The target is a bacterial anti-sigma factor antagonist.

Target sequence: MQKLKFSTGIVRKAWVLRVGGVVDAANAPLLRERLWETLGLECPALLLDLSGVEGMDSAGVAVLAEFHAQLRQKSRVLGLVGQSPPVRRLLEVLRAHDVVCDCYSTLDEGIRRTQKLRPQATPG

Starting nanobody, numbered sequentially along the chain: QVQLQESGGGLVQAGGSLRLSCAASGSISSIEVGGWYRQAPGKQREFVAISIASFIDYAGSVKGRFTISRDNAKNTVYLQMNSLEPEDTAVYYCNVYVDNELYWGQGTQVTVSA

In silico complex, binder last:
């Protein structure tokens, strides 16, 4: 089983979860567990930094889609940062149909954009 | 080269059922993502259903009436549509993500009469 690496921190007043390694069906449940732990945070937005992710298959993408749906129910925002080009292309299509969250190329852009969404997140 | 063939559309009375199929052909691996979208006359294309690995989601307007499924041995994505309403009338499009490429079907007409 390949190991995932996680770190959590606050960067310029934004909550950031960093992920490293290769996400696949064998370790996707661990990614899910770490993401669900963030539901206890009292923040309007979370940034998931994928710049350390060397690969992600559809099992990983499914976890991101499921988590996005969970956060919509709570009026919270997830932003994705630094995903690889093949994963980004799939996520952009899914984002256009509101299946996954917004994607940003840099952490700075992600922080700036998600801070504009507080507390004026989507009605409903 | 991957081609998608949608089938199963047609004319049905309100309350009826249809099953749409989207078969992928060509030299491909198993389908990773399958989805269904629809476009009614004068409206934007809208999301209907998606299957990503074990994750499945639906638009609110079809939840409980429509069921997406996949048969990876046949490289086919299905949409079972029950309790159809006139408001479901649209051209239905499938898409699939396979071998790091996204493909769209040409669409199949579903018409639900009152």
């Amino acid at each position: 089983m390949q190991k995932l690496k996680f770190s959590t921190g606050i960067v310029r007043k934004a909550w950031v979860l960093r992920v490293g390694g290769v996400v696949d069906a064998a370790n996707a449940p661990l990614l899910r567990e770490r993401l669900w732990e963030t539901l206890g945070l009292e923040c309007p937005a979370l940034l998931l930094d994928l710049s350390g992710v060397e690969g992600m298959d559809s099992a990983g993408v499914a976890v991101l889609a499921e988590f996005h749906a969970q956060l919509r129910q709570k009026s919270r925002v997830l932003g994705l940062v630094g995903q690889s080009p093949p994963v980004r292309r799939l996520l952009e299509v899914l984002r256009a149909h509101d299946v996954v969250c917004d994607c940003y190329s840099t952490l700075d852009e992600g922080i700036r954009r998600t801070q504009k969404l507080r507390p004026q997140a989507t009605p409903g | 080269q991957v081609q998608l063939q949608e089938s199963g559309g047609g004319l049905v009375q309100a309350g009826g059922s249809l099953r749409l199929s989207c078969a992928a052909s060509g030299s491909i691996s198993s389908i990773e993502v399958g989805g269904w979208y629809r476009q009614a006359p004068g409206k934007q294309r809208e999301f209907v259903a998606i299957s990503i690995a074990s994750f499945i989601d639906y638009a609110g307007s079809v939840k409980g009436r429509f069921t997406i499924s996949r048969d990876n041995a046949k490289n086919t994505v299905y949409l079972q549509m029950n309790s159809l309403e006139p408001e479901d009338t649209a051209v239905y499009y499938c898409n699939v993500y396979v071998d790091n490429e996204l493909y769209w079907g040409q669409g199949t007409q579903v018409t639900v009469s009152a």

No binding was measured, and every structure and outcome here is a computed prediction.

Given V33T in the binder's CDR1, the model expects diminished binding. Threonine swaps a methyl for a hydroxyl, but neither design docks convincingly, so the comparison is uncertain. The starting sequence remains the reference, meaning the best design so far.

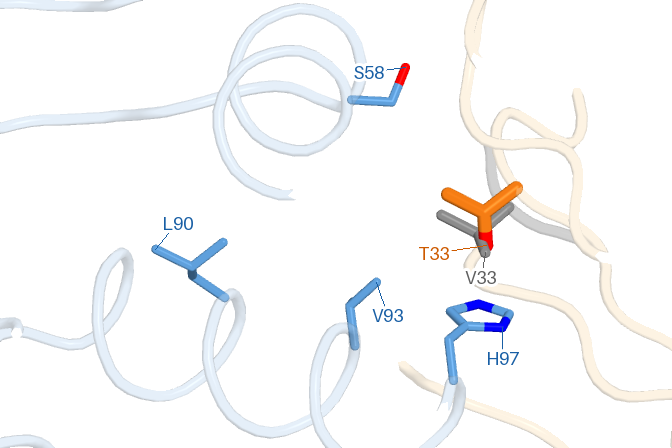
V33T near target S58, L90, V93 and H97, with the old side chain gray, the new one orange and target residues blue. These views use one predicted model apiece and draw its polar contacts as dashes; the discussion ignores those that don't recur across predictions.

Relative to the reference, F55L/E101S is predicted to bind worse. It removes an aromatic ring from CDR2 and a negative charge from CDR3. With no reliable placement for either design, contacts cannot explain the difference.

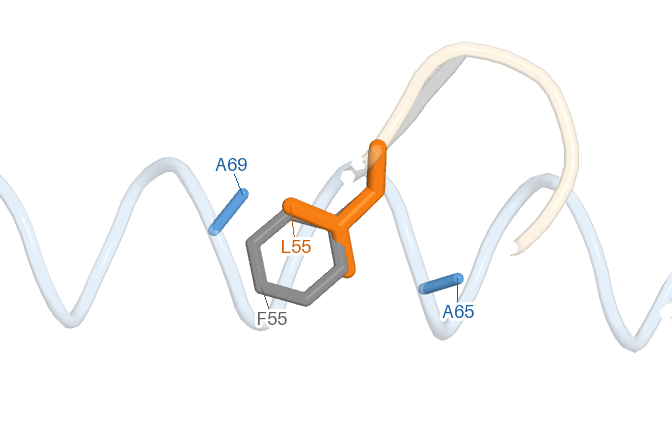
F55L near target A65 and A69, with the old binder laid onto the new pose.

The model suggests that I52P lowers affinity. Proline restricts the CDR2 backbone and removes an amide hydrogen, but the binding mode is still unresolved, so any explanation is tentative.

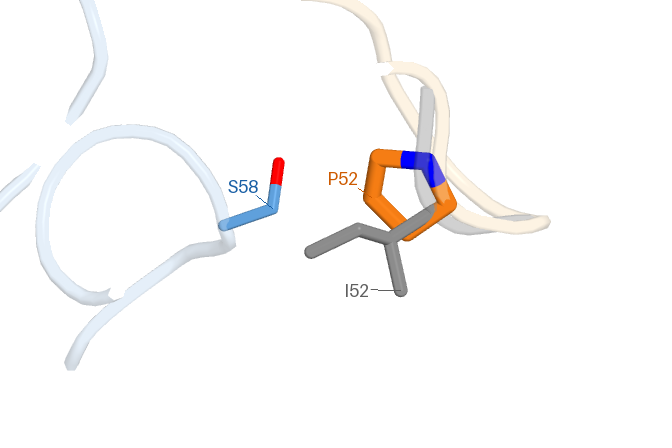
I52P near target S58, with the old binder laid onto the new pose.

With Y97W in CDR3, the predicted interaction benefits greatly. The nanobody now adopts a well-defined pose, with W97 against target S58, V87 and L90. The indole offers a broader nonpolar face than tyrosine, which plausibly anchors it on this largely hydrophobic patch. This variant becomes the reference.

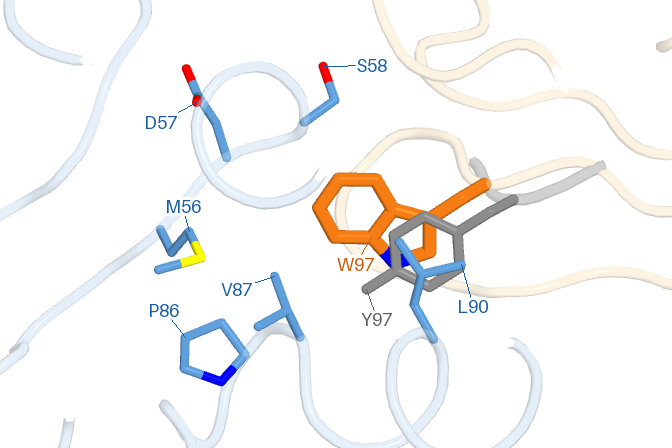
Y97W among target M56, D57, S58, P86, V87 and L90.

Given V33I/A53G, the model expects much weaker binding, and the pose becomes uncertain. In the reference, binder V33 rests against target L90, while binder A53 grazes target S58, A59 and A62. Isoleucine may crowd the first site or glycine may loosen CDR2, but the pair does not separate these effects.

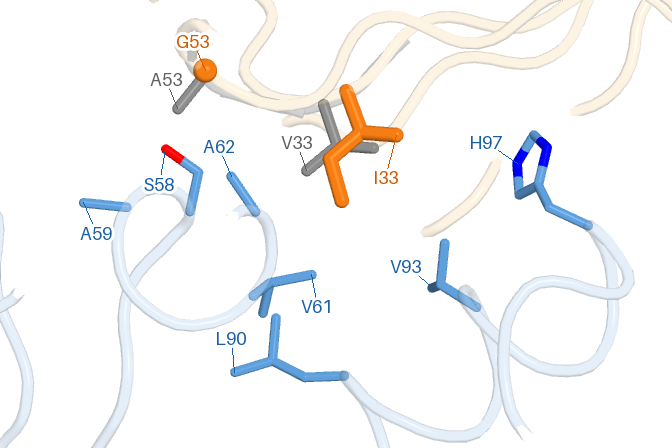
V33I/A53G with target S58, A59, V61, A62, L90, V93 and H97.

F55L alone is predicted to bind far worse than the reference. Binder F55 lies against A65 and E66 on a target helix, and with leucine the model cannot place the nanobody reliably. A flat ring likely covers this surface better than a shorter, branched side chain.

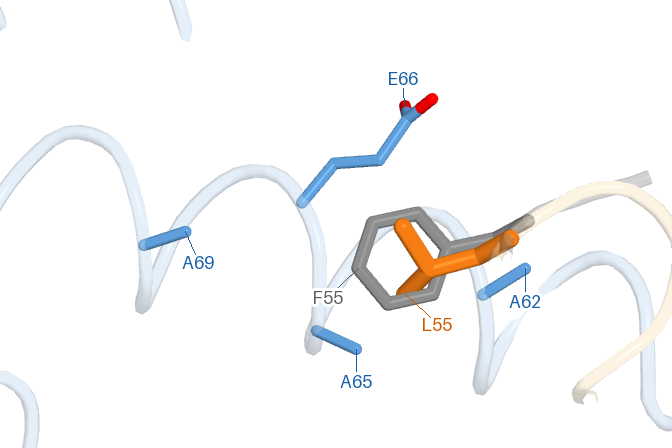
F55L beside target A62, A65, E66 and A69.

The model suggests that F55Y raises affinity. Tyrosine keeps the contacts with target A65 and E66 and also reaches A62. Retaining the ring while extending its coverage may explain the gain, though no hydrogen bond is evident for the hydroxyl. Y55 is carried forward.

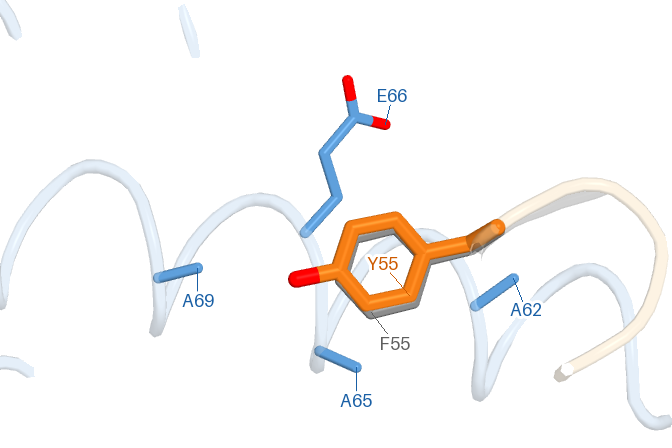
F55Y beside target A62, A65, E66 and A69.

With E32M/A53D, the predicted interaction suffers badly. Binder E32 hydrogen-bonds to target S58, whereas methionine lies against target D57, S58 and L90 without that bond. Binder D53 meets S58, bringing a charge to where alanine brushed small, uncharged residues.

The pose also shifts. Binder W97 gains target R89 but loses V87, and binder V33 and F47 leave target L90 and V99, respectively. Either substitution could be responsible.

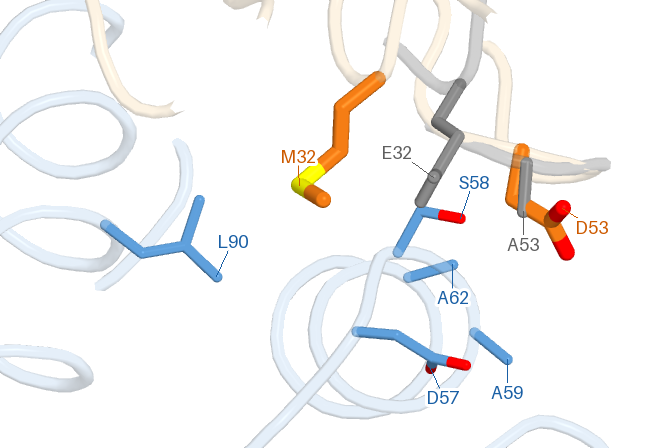
E32M/A53D with target D57, S58, A59, A62 and L90.

Given I50V/A53L in CDR2, the model expects improved binding. Binder V50, like the isoleucine before it, only skims target L94 and V99, while L53 turns alanine's glancing contact into real packing against target S58 and A59. That may outweigh the loss of binder Y55's contact with target A62 and of a salt bridge from binder D57 to target R72. Neither substitution is isolated, and both enter the reference.

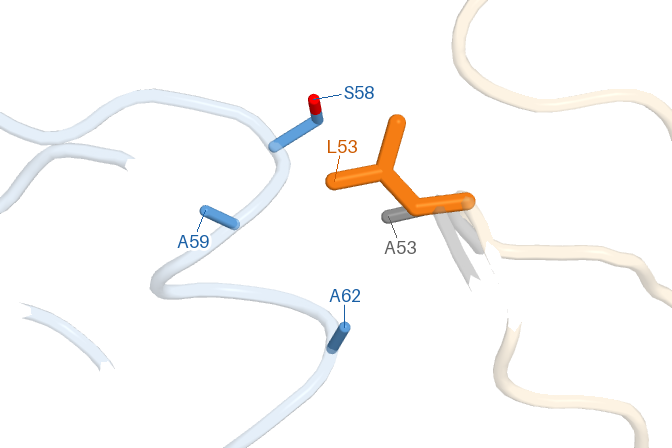
A53L beside target S58, A59 and A62.

Relative to this reference, V50M is expected to bind far worse, and its docking is unreliable. Valine and isoleucine both sit at the edge of contact with target L94 and V99. The position may need a compact, beta-branched residue, with methionine too long or flexible for the space.

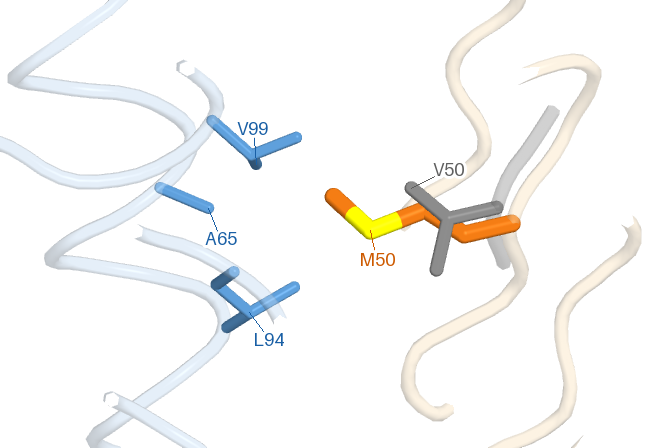
V50M near target A65, L94 and V99.

The model suggests that E101S alone leaves affinity much lower. Binder E101 forms a salt bridge with target R89, and with serine there is no dependable pose. Serine gives up both charge and length, so this variant cannot tell us which matters.

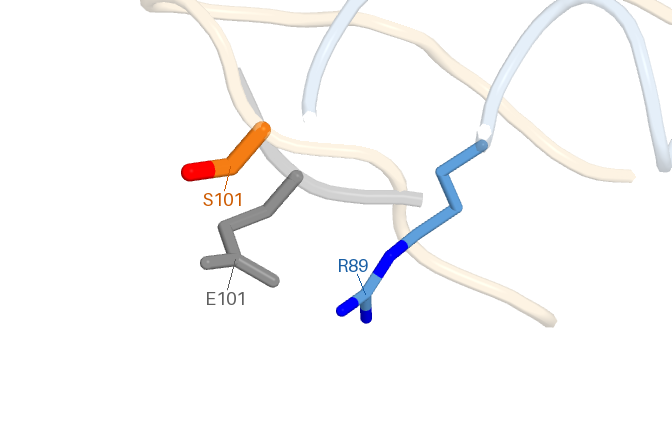
E101S and target R89.

With L53Y, the predicted interaction suffers severely. Binder L53 fits against target S58 and A59, but the tyrosine variant has no settled placement. The long, rigid ring may be too bulky to sit so close to the target helix.

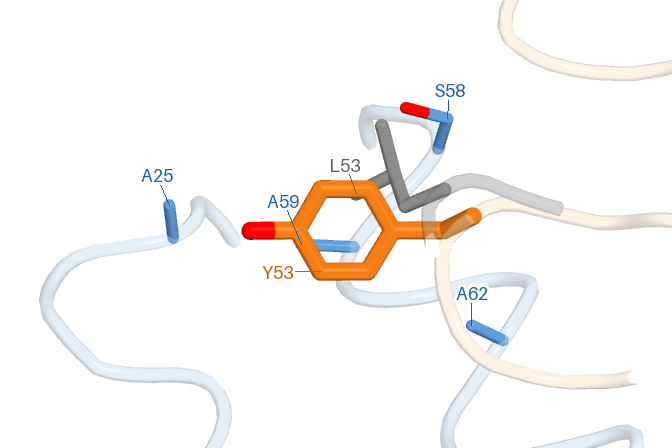
L53Y near target A25, S58, A59 and A62.

Given I52L, the model expects diminished binding. Binder I52 contacts target V61 and A62. Leucine keeps A62 but trades V61 for L94, and the neighboring binder L53 loses target S58. Since the two side chains are isomers, the likely issue is shape, with the shifted branch disturbing how CDR2 sits.

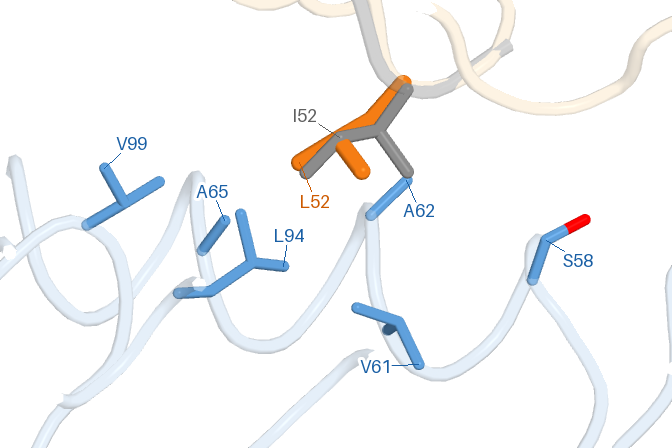
I52L among target S58, V61, A62, A65, L94 and V99.

L53A/N100D is predicted to bind far worse than the reference, with no trustworthy pose. It trims the leucine that covers target S58 and A59 and adds a charge where binder N100 brushes target P86. Earlier designs dock with A53, so the trimming may not be the whole explanation.

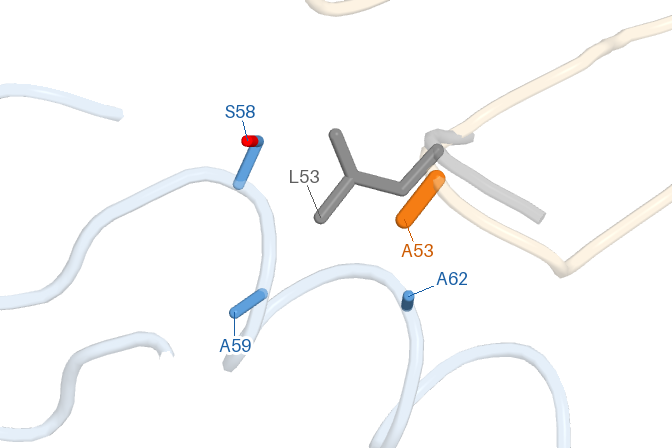
L53A near target S58, A59 and A62, with the variant laid onto the earlier design's pose.

The model suggests that L102E in CDR3 sharply lowers affinity, and the binding mode becomes uncertain. Binder L102 rests on target V93. Glutamate would put a carboxylate against that nonpolar side chain, probably at a high cost in desolvation.

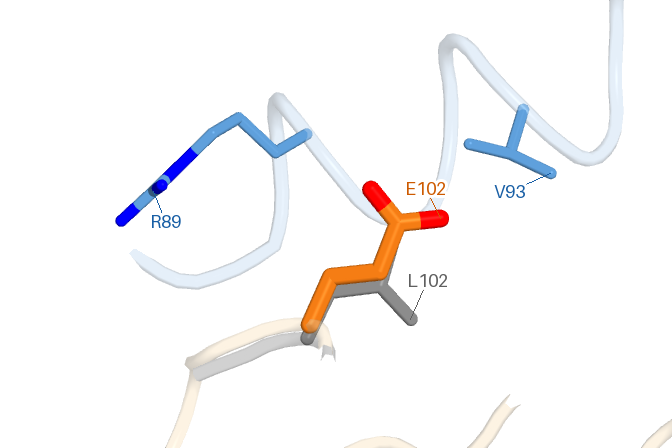
L102E near target R89 and V93, with the variant laid onto the earlier design's pose.

With V33A/E101D, the predicted interaction suffers heavily and the nanobody no longer docks convincingly. Alanine shortens the side chain that meets target L90, while aspartate keeps the charge facing target R89 but with less reach. Either shortening, or both, could account for the loss.

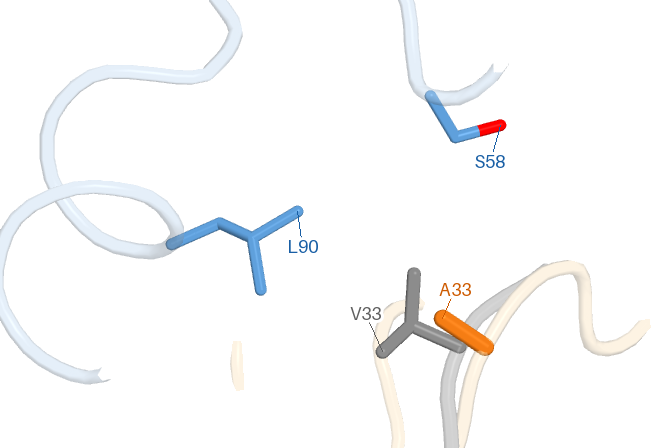
V33A near target S58 and L90, with the variant laid onto the earlier design's pose.

Given E101Q, the model expects essentially unaltered binding, and the reference stays. Glutamine loses the salt bridge to target R89 and makes no steady target contact, and binder L102 slips off target V93. The contacts do not explain this tolerance. Taken with the serine and aspartate variants, it hints that length at binder position 101 matters more than charge.

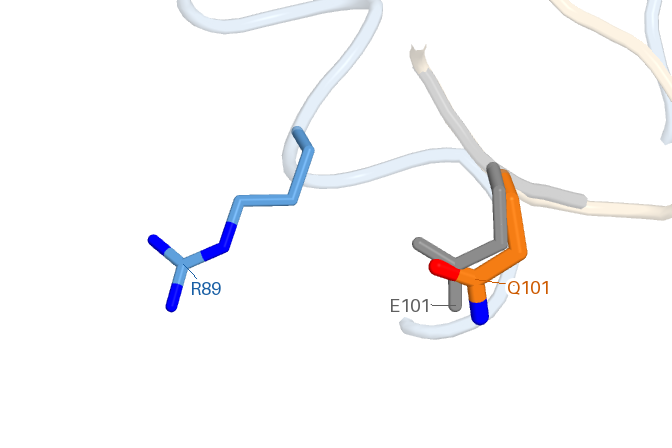
E101Q and target R89.

The best design overall is I50V/A53L/F55Y/Y97W, which has a confidently modelled interface and is predicted to bind far better than the start.

Final sequence: QVQLQESGGGLVQAGGSLRLSCAASGSISSIEVGGWYRQAPGKQREFVAVSILSYIDYAGSVKGRFTISRDNAKNTVYLQMNSLEPEDTAVYYCNVWVDNELYWGQGTQVTVSA

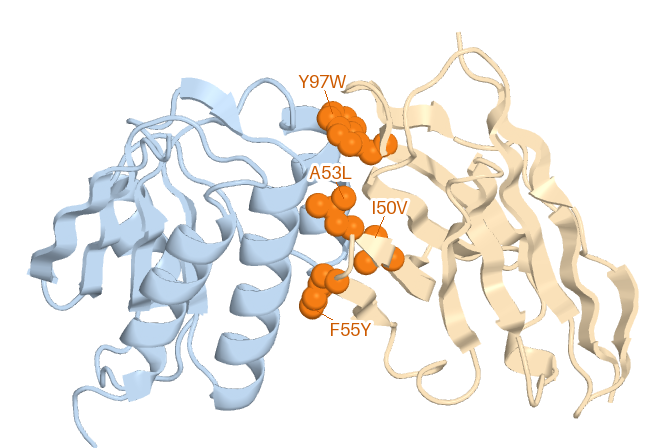
The final complex, with the target pale blue, the binder pale orange and side chains that differ from the start as orange spheres.

The predictions favor a binder that covers the target's largely nonpolar helical surface with closely fitted side chains. The clearest gain comes from tryptophan at binder position 97, which in the final design lies against target P86, V87 and L90. In CDR2, they favor an aromatic ring at 55, preferably tyrosine, over target A65 and E66, and isoleucine at 52 against target V61 and A62. Leucine at 53, against target S58 and A59, is favored together with a compact valine at 50.

Binder V33 and L102 add hydrophobic contacts with target L90 and V93, respectively. Framework residues Y37, F47 and W104 cover target V93, H97 and V99, though none is varied here. Among the polar contacts, binder E32 hydrogen-bonds to target S58 and binder E101 pairs with target R89, although glutamine at 101 is predicted to serve about as well.

The predictions argue against methionine at binder position 50, leucine at 52 or 55, tyrosine at 53, serine at 101 and glutamate at 102. Replacing binder E32 or V33, or putting aspartate at 53, 100 or 101, is also disfavored, but that evidence comes from paired substitutions or uncertain poses.